Engineer: The surface this binder covers combines a helical face of arginines, glutamines and aromatic side chains with nearby tyrosines. It belongs to guanylate kinase from Holospora.

The target sequence is: MKNIIIFCLAGLTGSGKTSISEAVAKIGNIETLIKVTTRPKRSSDLDKEYRFLSSEEYNKLLRENKFALHTEYYSSHYAVPYSSFEYGKKKNSFTFITPWNFCNTSFFDPKLSYVKIWLDISQEERIKRLLKRGDSEEYINRRLDIEKSTQFSNFFFQQRRQCQVVLDNSDAFEEVVKKMHSMTIQ

The starting minibinder, 66 residues long, is: QTEAEAMEELLEEFMSMLKWFAEKISKNPADISKEERKEYKKEYKEAKKEYSKVDKEFEKLKKKAQ

Backbone model:
């Protein structure tokens, strides 16, 4: 438990964070970190990503200091409990997809090791991925226009700067997976 | 992925950005200049206006999905 390493994946929506995390987990030695939330479970939710808690269960764990990270979104709570590292069994390495309050760099227990990884992606490849997942061209164009703003550009620049590793997922998915896997061995 | 789910992702990014600007505005004066703080306040205000528009769109999509 002292030597747990968390690989925090960051990047723009459509950069491939989920697919990279899943592919690396299939190779072995690393596992996707399970999160908890107080939002109601939807029929589309997968058990492998979230555990759904009542507010009472969540608040009990919070009072007992059981969370490595917690935050709030639309009056629902989201957290990563320390017990999530125990379900990895023989594994000391985990991936964590970090969309929330990424600008808060002190969001994990200081006794754990963290590697922040930014996934770069070309706009062309990103658009292909968003279309493939079912986003409309109209929605994609609106998102891209919003992201071009000075405030979003500054925000994303600062998030990327905080990462120790930058991997380019434009057209080298298998090389990115391979590189990430090699980091879990070392 | 539904339009409601895609809009929720965008709102999460907005919220993360708004929290980041709010932290910059409220941080120790020794860490940023008065001019930087004014610029962050301007950017926060503009981002909050756009957030409100997107949030209204999301609320409409949620009602249709029910």
């Amino acid at each position: 438990m002292k030597n747990i390493i968390i690989f925090c994946l960051a990047g723009l929506t459509g950069s491939g964070k989920t697919s990279i995390s899943e592919a690396v987990a299939k190779i072995g030695n690393i596992e996707t970190l399970i999160k908890v939330t107080t939002r109601p479970k939807r029929s589309s939710d997968l058990d492998k990503e979230y555990r759904f808690l009542s507010s009472e269960e969540y608040n009990k764990l919070l009072r007992e200091n059981k969370f490595a990270l917690h935050t709030e979104y639309y009056s629902s709570h989201y957290a990563v409990p320390y017990s999530s590292f125990e379900y990895g069994k023989k594994k000391n390495s985990f991936t964590f997809i970090t969309p929330w309050n990424f600008c808060n760099t002190s969001f994990f227990d200081p006794k754990l090791s963290y590697v922040k990884i930014w996934l770069d992606i070309s706009q062309e490849e990103r658009i292909k991925r968003l279309l493939k997942r079912g986003d409309s061209e109209e929605y994609i164009n609106r998102r891209l226009d919003i992201e071009k703003s000075t405030q979003f550009s500054n925000f994303f620049f600062q998030q990327r700067r905080q990462c120790q590793v930058v991997l380019d997922n434009s057209d080298a998915f298998e090389e990115v997976v391979k590189k990430m896997h090699s980091m879990t061995i070392q | 992925q539904t339009e409601a789910e895609a809009m929720e992702e965008l709102l999460e990014e907005f919220m993360s950005m708004l929290k980041w600007f709010a932290e910059k505005i409220s941080k120790n004066p020794a860490d940023i200049s008065k001019e930087e703080r004014k610029e962050y306040k301007k950017e926060y205000k503009e981002a909050k206006k756009e957030y409100s528009k997107v949030d209204k769109e999301f609320e409409k999509l949620k009602k249709k999905a029910q």

Analyst: The binder's first helix supplies most of the contacts, and its second helix adds others. All structures and effects on binding here are computed judgments about a modelled interface, not measurements. Each design is compared with the parent sequence, meaning the best one so far.

Engineer: Does tryptophan in place of the binder's Leu11 compromise binding relative to the parent sequence?

Analyst: Yes, it is predicted to. Leu11, in the first helix, rests against the target's Tyr74, whereas tryptophan finds no lasting contact. The binder's Leu10 picks up the target's Ile146, but that apparently can't make up for a poorly fitting ring. Leucine stays.

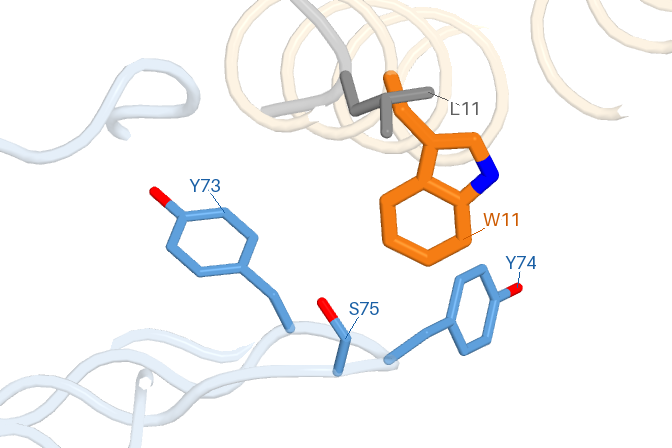
Tryptophan in place of Leu11, with the old side chain gray, the new one orange, and the target's Tyr73, Tyr74 and Ser75 blue. Here and below, any dashes link polar atoms that lie close in one sampled model; the text follows the consensus of the predictions, so the two can differ.

Engineer: Is the design with lysine in place of Glu13 a better binder than the parent?

Analyst: No, it's predicted to be far poorer. Glu13, in the first helix, makes a salt bridge with the target's Arg143 and a hydrogen bond to its Thr13, though it also lies near the target's acidic Glu147. With lysine, the binder can't be placed reliably. Turning attraction to Arg143 into repulsion is a likely cause, and the swap is dropped.

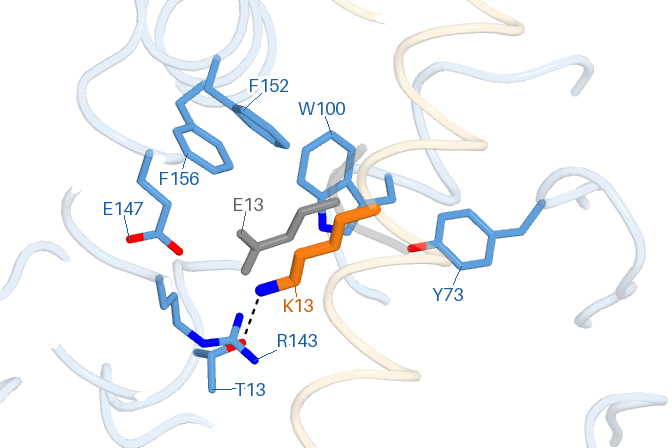
Lysine in place of Glu13, with target residues including Thr13, Arg143 and Glu147.

Engineer: What happens to binding if we go with leucine in place of Glu8?

Analyst: It's roughly unchanged in the prediction. This first-helix position gives up a salt bridge with the target's Arg42 and settles against its Tyr74 instead. The nonpolar contact may offset the lost charge pair. The parent keeps glutamate.

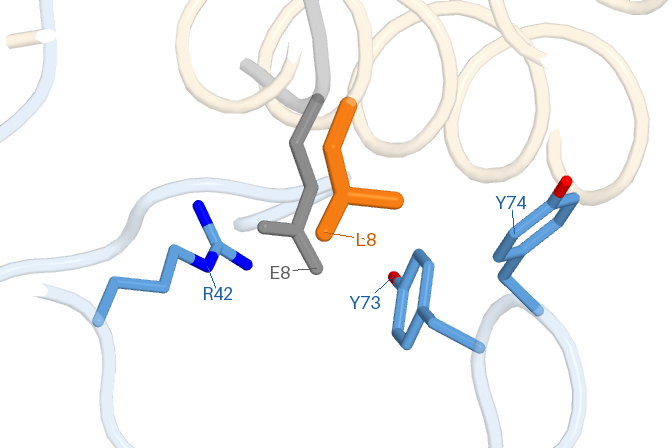
Leucine in place of Glu8, with the target's Arg42, Tyr73 and Tyr74.

Engineer: With lysine in place of Glu12, would you call the result a stronger or weaker binder?

Analyst: Neither; predicted binding is comparable, so the parent stands. Glu12, in the first helix, lies against the target's Tyr73, while lysine only grazes its Trp100. Elsewhere, the binder's Leu10 and Glu46 gain contacts with the target's Ile146 and Gln151, respectively, and the binder's Gln1 loses a backbone hydrogen bond to the target's Arg133. These shifts may balance out.

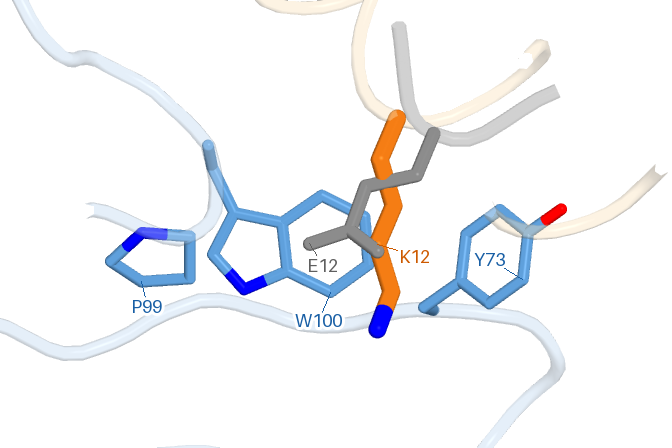
Lysine in place of Glu12, with the target's Tyr73, Pro99 and Trp100.

Engineer: Does arginine in place of Phe14 compromise binding?

Analyst: No, it's expected to match the parent. Either side chain reaches from the first helix to the target's Ile146 and Phe152. Arginine's long hydrocarbon stem can probably stand in for the ring. With no advantage, the swap isn't kept.

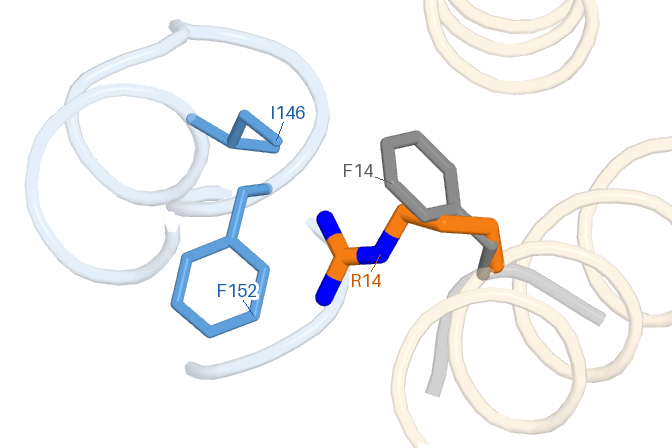
Arginine in place of Phe14, with the target's Ile146 and Phe152.

Engineer: Is the version with valine in place of Glu12 a better binder?

Analyst: No, they're on par as modelled. Glutamate's packing against the target's Tyr73 gives way to light contact with that ring and the target's Pro99. This suggests that the original contact contributes little, and the parent is unchanged.

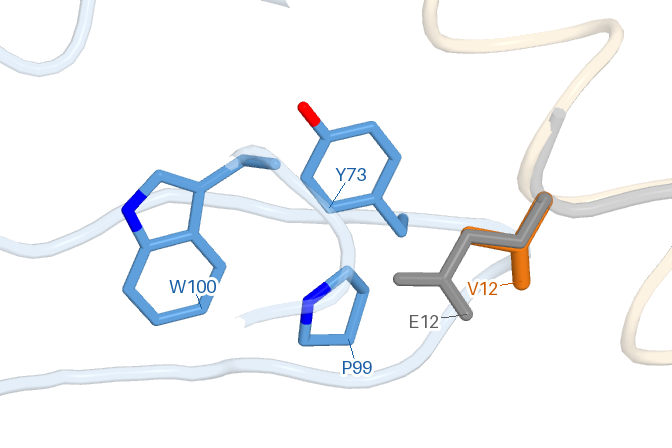
Valine in place of Glu12, with the target's Tyr73, Pro99 and Trp100.

Engineer: What happens with arginine in place of Met17?

Analyst: Predicted binding gets weaker. Met17, in the first helix, nestles against the target's Gln151, Phe152 and Phe155. Arginine touches the same residues, so the contacts alone don't explain the drop. One possibility is the cost of stripping water from a charge beside those rings. Methionine stays.

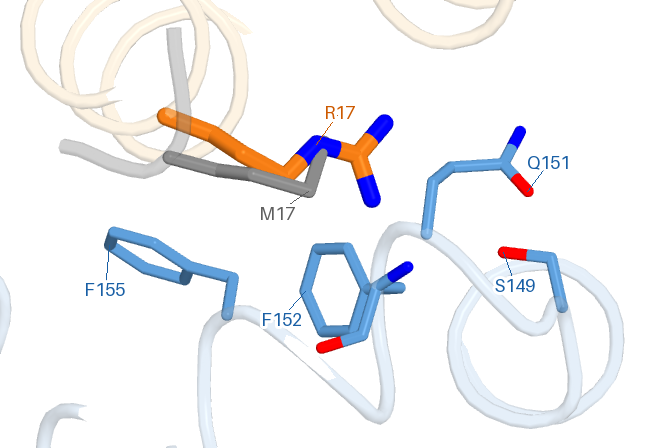
Arginine in place of Met17, with the target's Ser149, Gln151, Phe152 and Phe155.

Engineer: Would tyrosine in place of Leu11 make a stronger or weaker binder?

Analyst: Weaker, by the prediction. Tyrosine loses leucine's contact with the target's Tyr74 and finds no stable substitute. The backbone hydrogen bond from the binder's Gln1 to the target's Arg133 also goes. Together with tryptophan, this suggests that large aromatics fit badly here, so leucine remains.

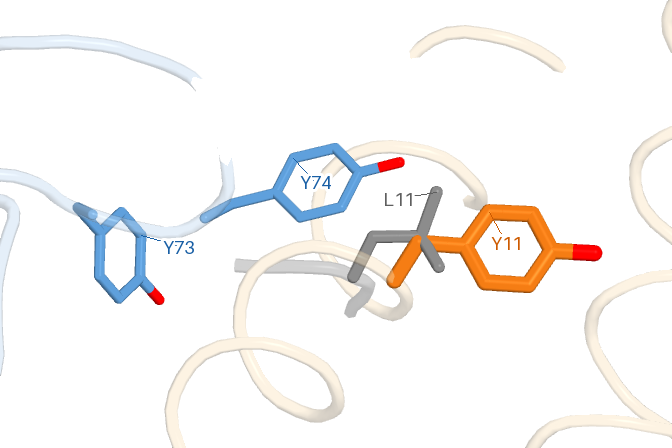
Tyrosine in place of Leu11, with the target's Tyr73 and Tyr74.

Engineer: Does aspartate in place of Glu50 compromise binding?

Analyst: No, it's a predicted improvement. This second-helix position trades a salt bridge with the target's Arg142 for a hydrogen bond to its Gln151. The binder's Lys19 and Glu43 also gain packing against the target's Tyr73 and Asn154, respectively. Aspartate keeps the charge but is one carbon shorter, which may let the helices seat more snugly. This design becomes the parent sequence.

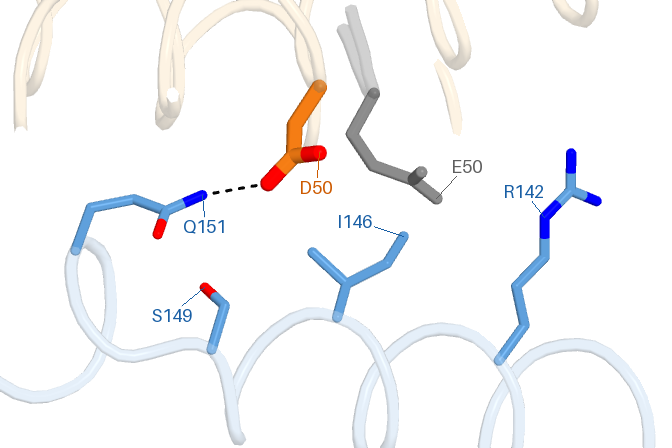
Aspartate in place of Glu50, with the target's Arg142, Ile146, Ser149 and Gln151.

Engineer: Is the design with phenylalanine in place of Trp20 a better binder than this new parent?

Analyst: No, they're predicted to be on par. Trp20, in the first helix, leans on the target's Phe155 and Gln158; phenylalanine keeps both and adds the target's Cys103. Meanwhile, the target's Gln151 gains contact with the binder's Glu46 and loses it with the binder's Met17. A smaller ring seems sufficient, but the parent keeps tryptophan.

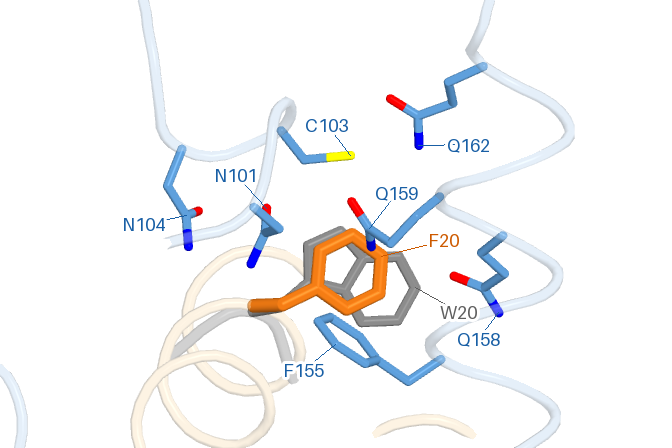
Phenylalanine in place of Trp20, with target residues including Cys103, Phe155 and Gln158.

Engineer: What happens to binding with aspartate in place of Met17?

Analyst: It's expected to get much weaker. Methionine fits against the target's Gln151, Phe152 and Phe155, but aspartate yields no dependable bound arrangement. A short, charged side chain probably can't cover that largely nonpolar patch. Both charges tried here fare worse, and methionine stays.

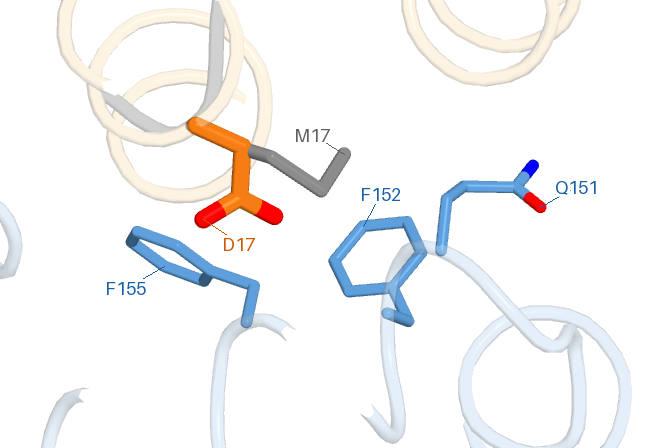
Aspartate in place of Met17, overlaid on the parent's pose, with the target's Gln151, Phe152 and Phe155.

Engineer: With lysine in place of Asp55, is the binder stronger or weaker?

Analyst: Neither; computed binding is comparable. Asp55, in the second helix, hydrogen bonds to the target's Tyr74, while lysine lies against that tyrosine. One kind of contact appears to replace the other, and the swap isn't carried forward.

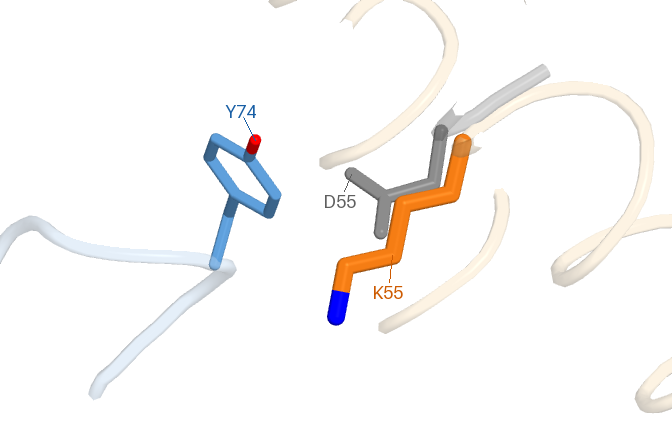
Lysine in place of Asp55, with the target's Tyr74.

Engineer: Does leucine in place of Glu43 compromise binding?

Analyst: No, modelled binding improves. Glu43, in the second helix, touches the target's Gln151 and Asn154 and hydrogen bonds to the latter. Leucine loses that bond, keeps both neighbours and adds the target's Thr150. The binder's Glu46 and Ala47 also come against the target's Gln151. Polar side chains have carbon surfaces too, and covering them may be worth more than the hydrogen bond. Leu43 joins Asp50 in the parent.

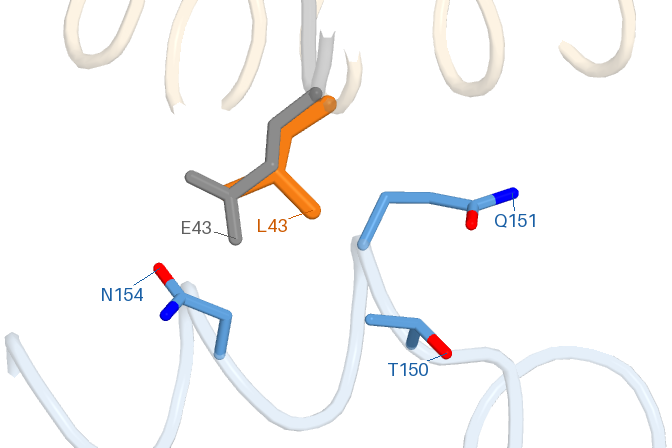
Leucine in place of Glu43, with the target's Thr150, Gln151 and Asn154.

Engineer: Is the version with glycine in place of Glu46 a better binder?

Analyst: No, the prediction puts them level. At this second-helix position, side-chain packing against the target's Gln151 becomes a backbone hydrogen bond to it, and the binder's Met7 gains contact with the target's Tyr139. The glutamate side chain seems dispensable, though the parent retains it.

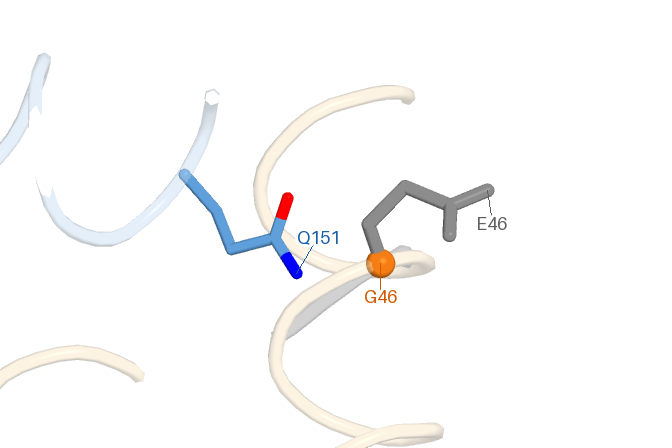
Glycine in place of Glu46, with the target's Gln151.

Engineer: What happens if we go with valine in place of Trp20?

Analyst: Binding is predicted to weaken. In this parent, tryptophan spans the target's Asn104, Phe155, Gln158 and Gln162, of which valine reaches only Phe155. The binder's Glu5 loses its hydrogen bonds to the target's Ser43, and the binder's Glu9 loses its salt bridge with the target's Arg143. New contacts from the binder's Gln1 and Tyr40 apparently don't compensate. Since phenylalanine is tolerated, valine is probably too small, and the swap is dropped.

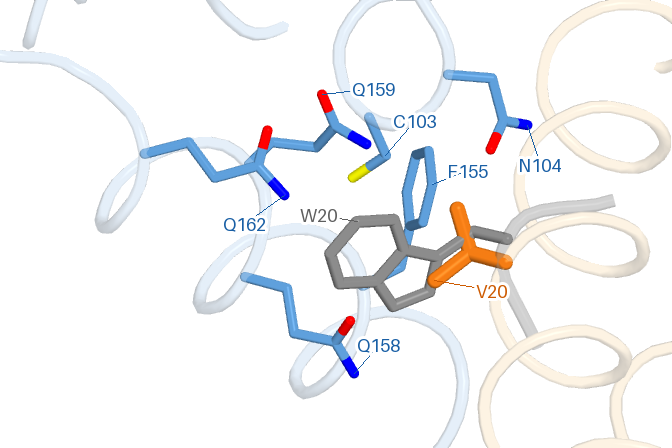
Valine in place of Trp20, with target residues including Asn104, Phe155, Gln158 and Gln162.

Engineer: Would you call the design with isoleucine in place of Glu12 stronger or weaker?

Analyst: Neither; expected binding is comparable. Glu12 now pairs with the target's Arg42, rests against its Tyr73 and Tyr78, and hydrogen bonds to the latter. Isoleucine sits against the target's Tyr73 and Pro99 instead. As with lysine and valine, the position seems permissive. The parent stands.

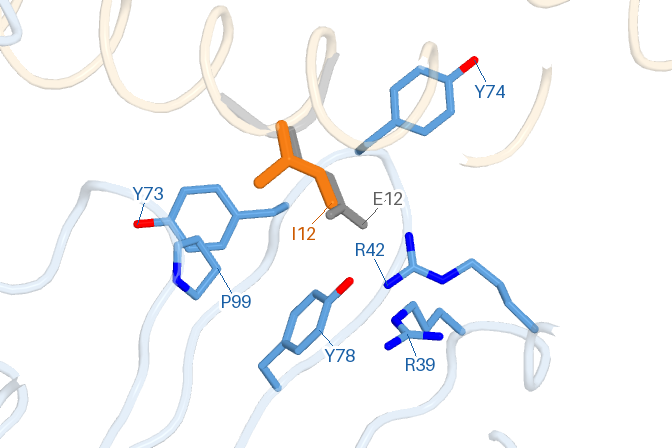
Isoleucine in place of Glu12, with target residues including Arg42, Tyr73, Tyr78 and Pro99.

Engineer: Which design is best overall?

Analyst: The one with aspartate in place of Glu50 and leucine in place of Glu43. It is predicted to bind far better than the starting design, with a confidently modelled interface.

Its sequence is: QTEAEAMEELLEEFMSMLKWFAEKISKNPADISKEERKEYKKLYKEAKKDYSKVDKEFEKLKKKAQ

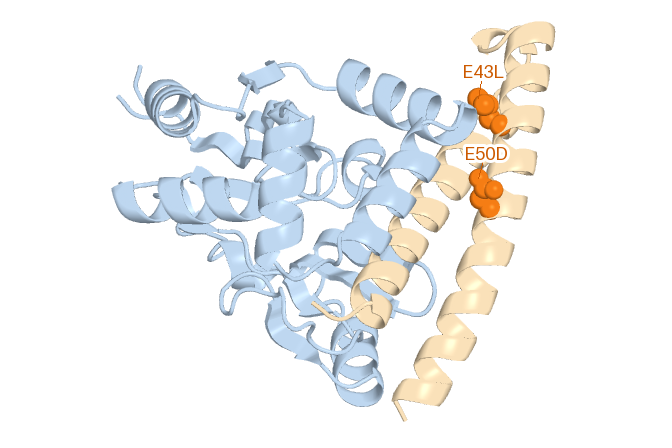
The whole final complex, with the target pale blue, the binder pale orange, and the binder's Leu43 and Asp50 side chains as orange spheres.

Engineer: What does this target want from a binder?

Analyst: On the binder's first helix, the predictions favor leucine at 11 against the target's Tyr74, glutamate at 13 facing its Arg143, uncharged methionine at 17 against its Phe152 and Phe155, and an aromatic ring at 20 beside its Phe155 and Gln158. On the second helix, they favor leucine at 43 and the short acid aspartate at 50, both meeting the target's Gln151.

Binder positions 8, 12, 14, 46 and 55 tolerate the swaps tried, so a modelled contact doesn't always mark an essential side chain. The predictions argue against large aromatics at 11, a positive charge at 13, either charge at 17, and a side chain as small as valine at 20.